The target is an RHS Repeat family protein from Rhizobium leguminosarum.

Target sequence: MDNQYSRDLLGRIKTITGLTANDNWTYGYDDLGRLTGADNAGDNTLDETYSYSPTGNLLSRTRIGAYTYPAPTAVRPHAATQIGAKAISYDANGNMVSDGTRTLSWDASNRLSTVTQNGATVTLAYGPDGSRVKKSWAFGTTLYPDANVEIDRTTPGTDI

Starting minibinder: GRHHGRQKVYLDPEGNLHIVDMDQPPGELRVYVLDPDNNLYEIESIRELVSRFPDEPPEVLDEVLQR

Computed backbone of the complex, before any changes:
Amino acid sequence: MDNQYSRDLLGRIKTITGLTANDNWTYGYDDLGRLTGADNAGDNTLDETYSYSPTGNLLSRTRIGAYTYPAPTAVRPHAATQIGAKAISYDANGNMVSDGTRTLSWDASNRLSTVTQNGATVTLAYGPDGSRVKKSWAFGTTLYPDANVEIDRTTPGTDI
Amino acid sequence: GRHHGRQKVYLDPEGNLHIVDMDQPPGELRVYVLDPDNNLYEIESIRELVSRFPDEPPEVLDEVLQR
Repeated sequence: MDNQYSRDLLGRIKTITGLTANDNWTYGYDDLGRLTGADNAGDNTLDETYSYSPTGNLLSRTRIGAYTYPAPTAVRPHAATQIGAKAISYDANGNMVSDGTRTLSWDASNRLSTVTQNGATVTLAYGPDGSRVKKSWAFGTTLYPDANVEIDRTTPGTDI
Repeated sequence: GRHHGRQKVYLDPEGNLHIVDMDQPPGELRVYVLDPDNNLYEIESIRELVSRFPDEPPEVLDEVLQR
């Protein structure tokens, strides 16, 4: 399926047009170039309105709700600590370590290393150039069979 | 402190995590999506990304639609 794009005078995507109305999107921007609206021609329950603080923080998105941030004088005043109903936390490098239900860990190169939910851990391992991801589960937890067959599609299947 | 993450993580309305490589070589798109059931999807093109995840977080849309 091929989607077609139109762009405004500043090169920003204005429309996406596909084979069905559900593939058709129209986007709106403010005078600062920030996305303010997304309209789905086939399903208006997917429509979004986006609002921002004077400092450029995303304050709300229709289908998620409100975003909450630390004080402007905090270490990371642009890193949301609440997104809708989800509490978000970060490590000292500013990487997300929790979204309220999942726990994330990061390697020394600031790449996502593990995600743990409900006692099951997905491990991501990268090749020397950072182009590959290996996915594995911890033994003795819930296995997701379709996830276990998702082999690294960017390399020959030698890393599982 | 400073944030120099090679990757950024975004949350969408369905609870998917979008893991976006911010230091991608020119002409490459490296986006991984982890759904709420921990199924991992490797996204190889902008067309695939918007087709499979049409309500992308605005931060991801801004990054990928400008490429």

Every structure and binding change here is a computational prediction, not a measurement.

Which is predicted to bind more strongly, P54W or the starting design? The starting design. The binder's loop residue Pro54 rests against the target's Trp25. Tryptophan keeps that contact, but the binder shifts, perhaps because the larger ring needs more room or the loop misses proline's stiffness.

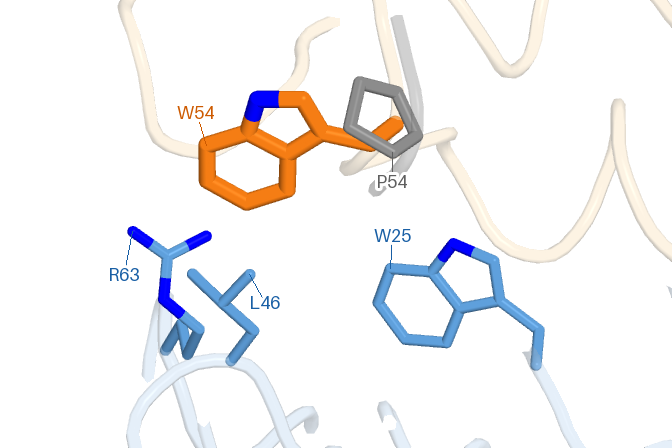
P54W near the target's Trp25, Leu46 and Arg63, with the old side chain gray, the new one orange and target residues blue. Throughout, dashed lines are the polar contacts of just the one model drawn; the description keeps to bonds found in a majority of the models.

Does I19R compromise predicted binding? Yes, severely. Ile19, on the binder's second strand, lies against the target's Leu112, and with arginine there the mutant has no reliable docked position. A long, charged side chain probably suits this greasy spot poorly.

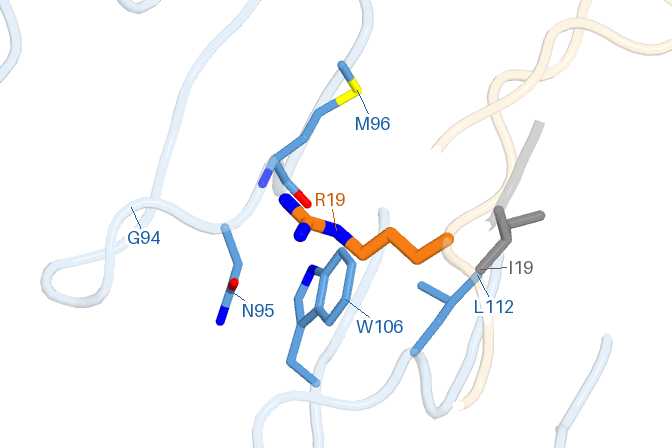
I19R overlaid on the parent's pose, by the target's Met96, Trp106 and Leu112.

Before ordering D62Q, should we expect it to hurt binding? No, it is predicted to help. Asp62, in the binder's second helix, has no consistent partner, whereas the longer, neutral glutamine reaches the target's Leu35. The binder also resettles, trading contacts elsewhere and bringing its Leu17 against the target's Val115, so the benefit may not be purely local. This mutant becomes the parent.

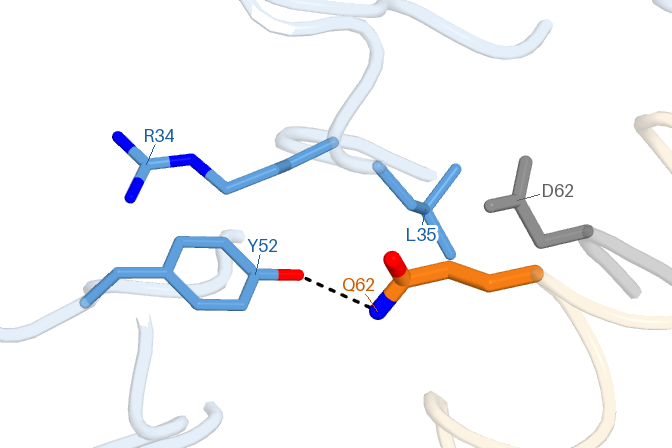
D62Q beside the target's Arg34, Leu35 and Tyr52.

Would L17W count as affinity maturation in the model? No, it erodes predicted affinity. Leu17, on the binder's second strand, sits against the target's Arg102 and Val115. Tryptophan instead meets the target's Ile88 and Met96 and hydrogen-bonds to Asp99. The pose moves and the binder's first strand loses contacts with the target's Leu104 and Asn110, suggesting that the ring fits only at its neighbors' expense.

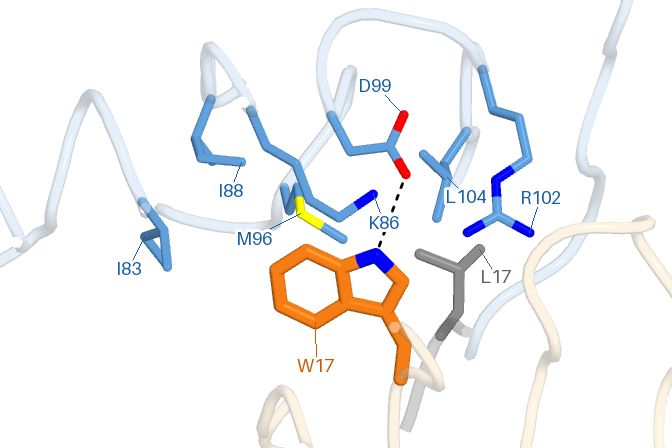
L17W among the target's Ile88, Met96, Asp99 and Arg102.

How does L17V rank against the parent? The parent is predicted to bind more strongly. Valine gives up leucine's contact with the target's Val115 and only grazes Arg102 and Leu104, and the same first-strand contacts disappear. It seems too short to span this site.

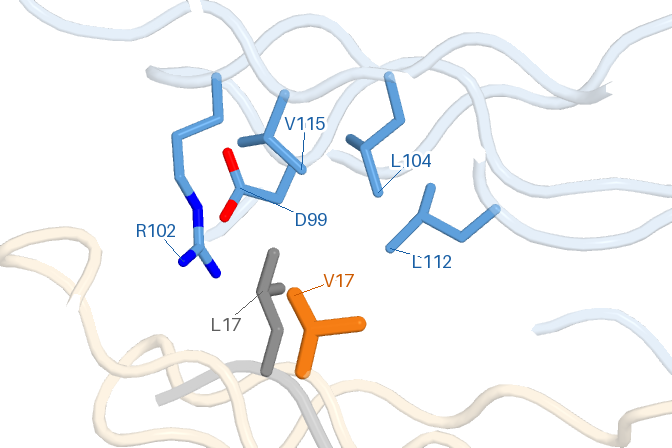
L17V with the target's Arg102, Leu104 and Val115.

Does R6Y weaken modelled binding? Yes, it does. Arg6, in a loop just before the binder's first strand, skims the target's Ser109 and Asn110. Tyrosine settles against Asn110, but the pose shifts and the binder's Asn38 loses a backbone hydrogen bond to the target's Lys135. The closer local fit may not repay that disturbance.

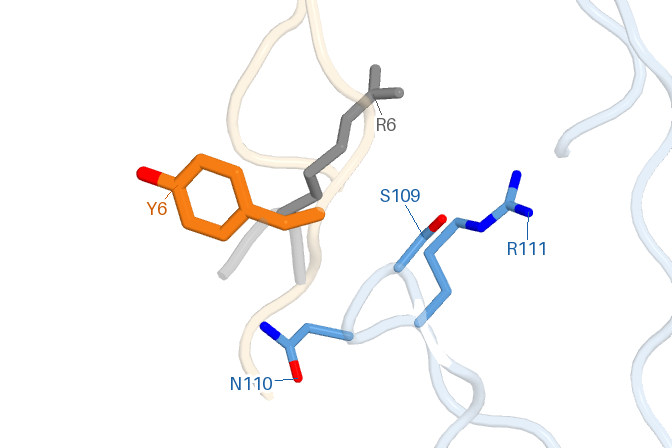
R6Y next to the target's Ser109, Asn110 and Arg111.

If we order Q62L, should we expect binding to suffer? Yes, the prediction is far worse. Leucine might seem a natural partner for the target's Leu35, yet it holds no lasting contact where the binder's Gln62 did. The binder moves and loses its packing against the target's Tyr5, Val115 and Tyr126. Glutamine's reach and neutral polar tip may matter more here than greasiness.

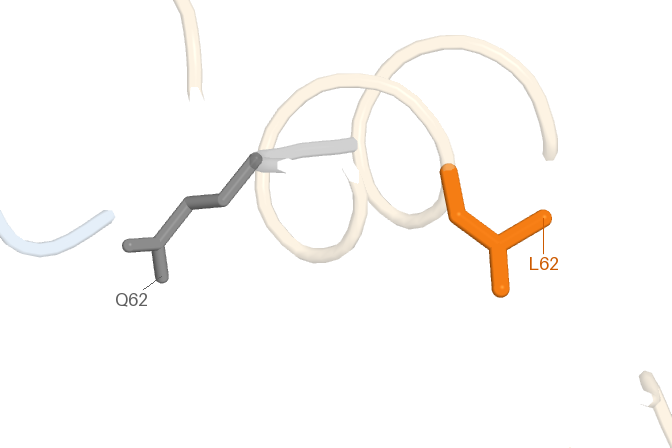
Q62L with the parent overlaid on the mutant's pose and no target residue near enough to draw.

Is L17E a step toward higher predicted affinity? No, it is a large step back. The binder's Leu17 contacts the target's Arg102 and Val115, but the glutamate mutant cannot be placed with any certainty. Although Arg102 offers a positive charge, the target's Asp99 is also close, and repulsion or the cost of burying a carboxylate could dominate.

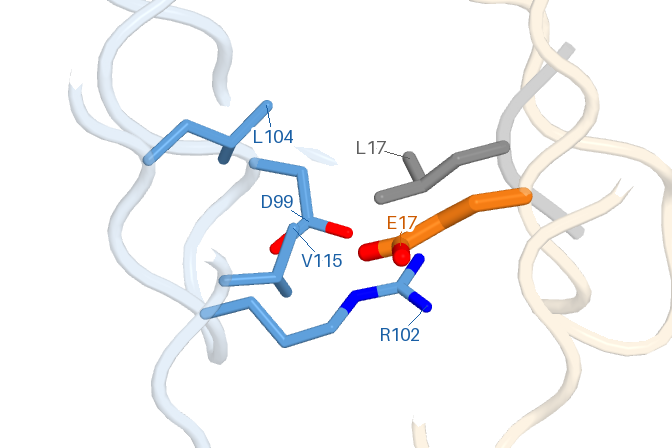
L17E overlaid on the parent's pose, near the target's Asp99, Arg102, Leu104 and Val115.

Which does the model favor, E56L or the parent? Neither; they look equivalent. Glu56, in the loop before the binder's second helix, makes a backbone hydrogen bond to the target's Arg61, and leucine preserves it. The acidic side chain appears dispensable.

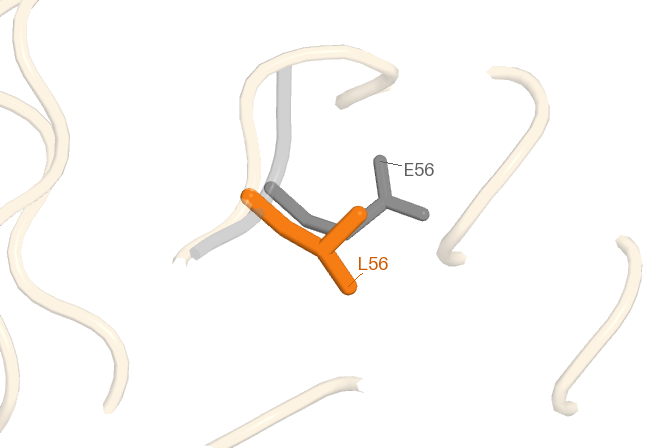
E56L, with no target residue close enough to show.

Does E56P compromise predicted binding? No, it improves it. Proline keeps the same backbone bond to the target's Arg61. Elsewhere, the binder's Pro13 gains contact with the target's Arg61 and Arg63, and its Glu14 forms a salt bridge with Arg63. Since leucine also removed the charge without benefit, proline may help by holding the loop in a suitable shape. This mutant, which retains D62Q, is the new parent.

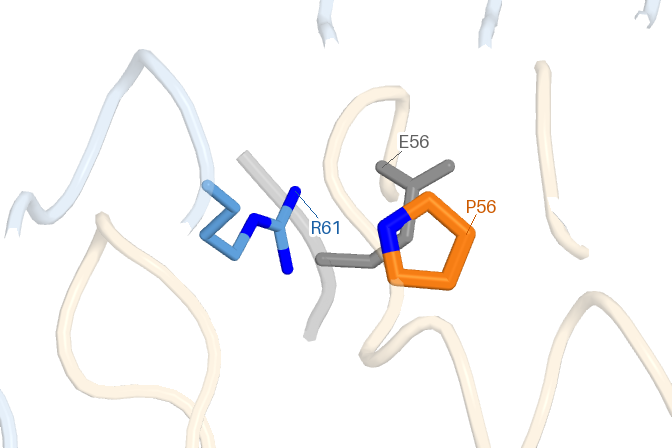
E56P alongside the target's Arg61.

Is L40V expected to hurt binding if we put it on order? No, it is essentially neutral. Leu40, on the binder's fourth strand, leans on the target's Leu124, while the smaller valine only brushes Val122. That packing apparently contributes little, and the parent stays.

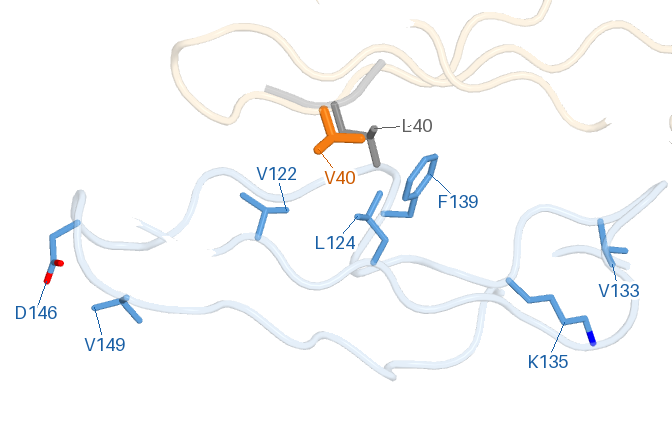
L40V near the target's Val122, Leu124 and Val133.

Would I46P mature the modelled affinity? No, it stays flat. Ile46, in the binder's first helix, touches the target's Ile13. Proline keeps this contact and adds the target's Tyr5, while the binder's Arg47 gains Tyr5 and Ile16. The contacts do not explain why no gain follows.

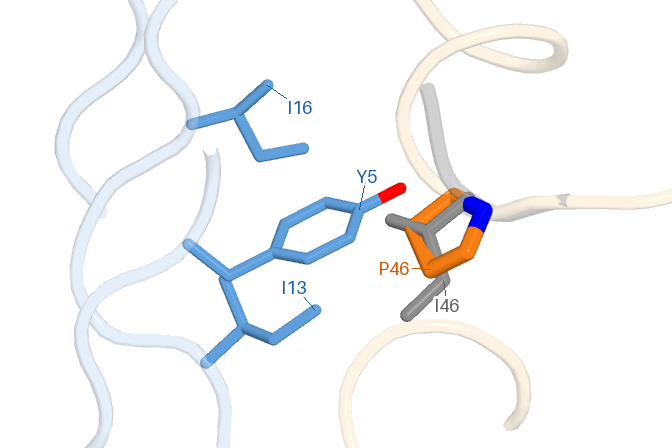
I46P facing the target's Tyr5, Ile13 and Ile16.

Between Y32F and the parent, which is the stronger predicted binder? They come out about even. On the binder's third strand, Tyr32 lies against the target's Val133, and phenylalanine lies against neighboring Arg132 instead. The hydroxyl seems unnecessary.

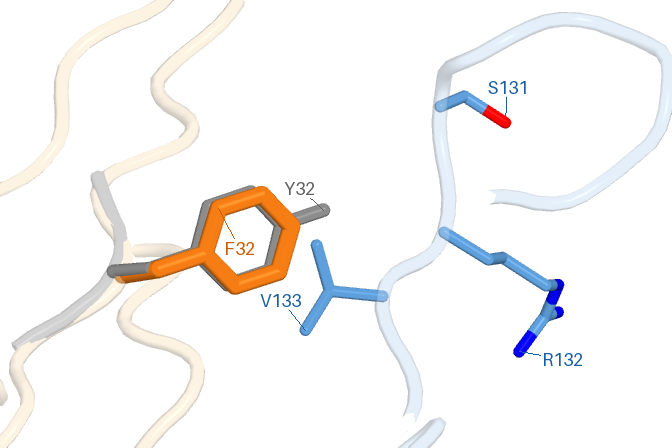
Y32F by the target's Ser131, Arg132 and Val133.

Does R2N cost any predicted binding? No, it matches the parent. Arg2, near the binder's N-terminus, makes only glancing contact with the target's Gly130, and asparagine has no stable partner. There was probably little to lose.

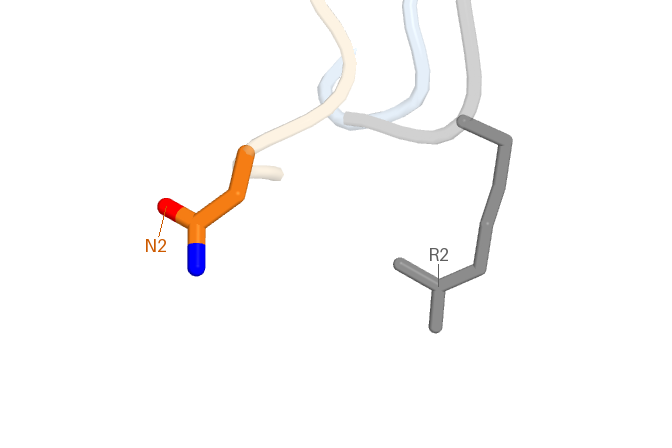
R2N with the parent overlaid on the mutant's pose and no target residue within drawing range.

Before ordering L17Q, should we expect a binding penalty? No, the prediction is roughly unchanged. Glutamine loses the contact that the binder's Leu17 makes with the target's Val115, but stays against Arg102 and hydrogen-bonds to Asp99. Unlike glutamate, it is uncharged and can donate to that acid, which may offset the lost packing.

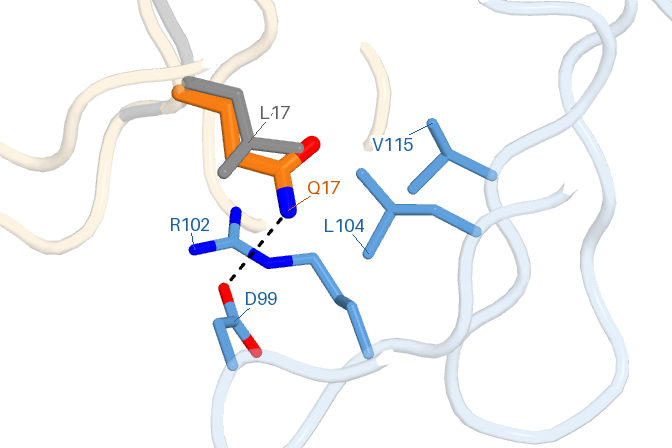
L17Q among the target's Asp99, Arg102, Leu104 and Val115.

Would Q7R qualify as affinity-maturing in the model? No, predicted affinity holds level. Gln7, on the binder's first strand, pairs backbones with the target's Asn110, rests against Arg111, and hydrogen-bonds to Tyr126 and the Leu112 backbone. Arginine instead bonds to the target's Asn95 and the Asn110 backbone. The binder shifts, and the contacts gained and lost seem to balance.

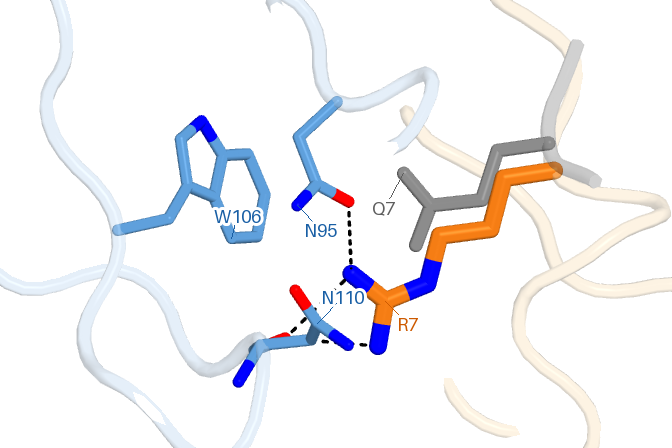
Q7R near the target's Asn95, Trp106 and Asn110.

The best design overall carries just D62Q and E56P. It is predicted to bind far better than the starting design, with a confidently modelled interface.

Final sequence: GRHHGRQKVYLDPEGNLHIVDMDQPPGELRVYVLDPDNNLYEIESIRELVSRFPDPPPEVLQEVLQR

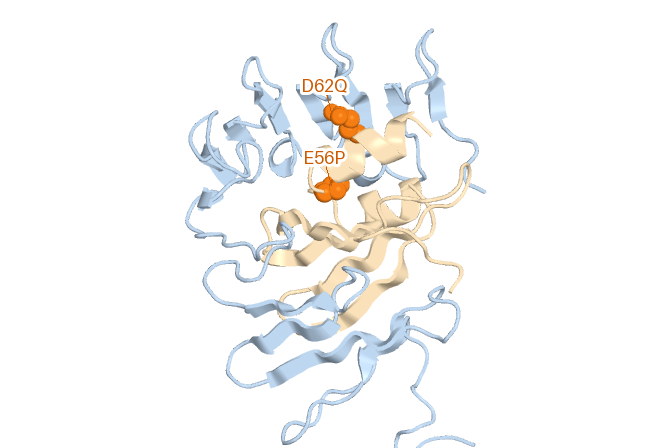
The final complex, with the target pale blue, the binder pale orange and the side chains at binder positions 56 and 62 as orange spheres.

So what does this target want from a binder? Along the binder's strands, the predictions favor nonpolar side chains against the target's greasy patches: Val9 on Leu104 and Trp106, Ile19 on Leu112, and Leu34 on Val115. Of these, only position 19 was varied, and arginine there is strongly disfavored. Binder position 17 does best with a medium-length, uncharged side chain, either leucine or glutamine; avoid valine, tryptophan and especially glutamate. Gln7 supplies hydrogen bonds, though arginine serves about as well, and Arg6 is preferable to tyrosine.

In the binder's helical half, the predictions favor proline at 54, against the target's Trp25, and at 56, beside its Arg61. The binder's acidic Glu14 and Asp55 pair with the target's Arg63, though neither was varied. Position 62 prefers glutamine to aspartate or leucine, and in the final model it both rests against the target's Leu35 and hydrogen-bonds to that residue's backbone. Binder positions 2, 32, 40 and 46 tolerate the substitutions tried. Be wary of adding bulky aromatic rings: at positions 6, 17 and 54, each shifts the pose and weakens predicted binding.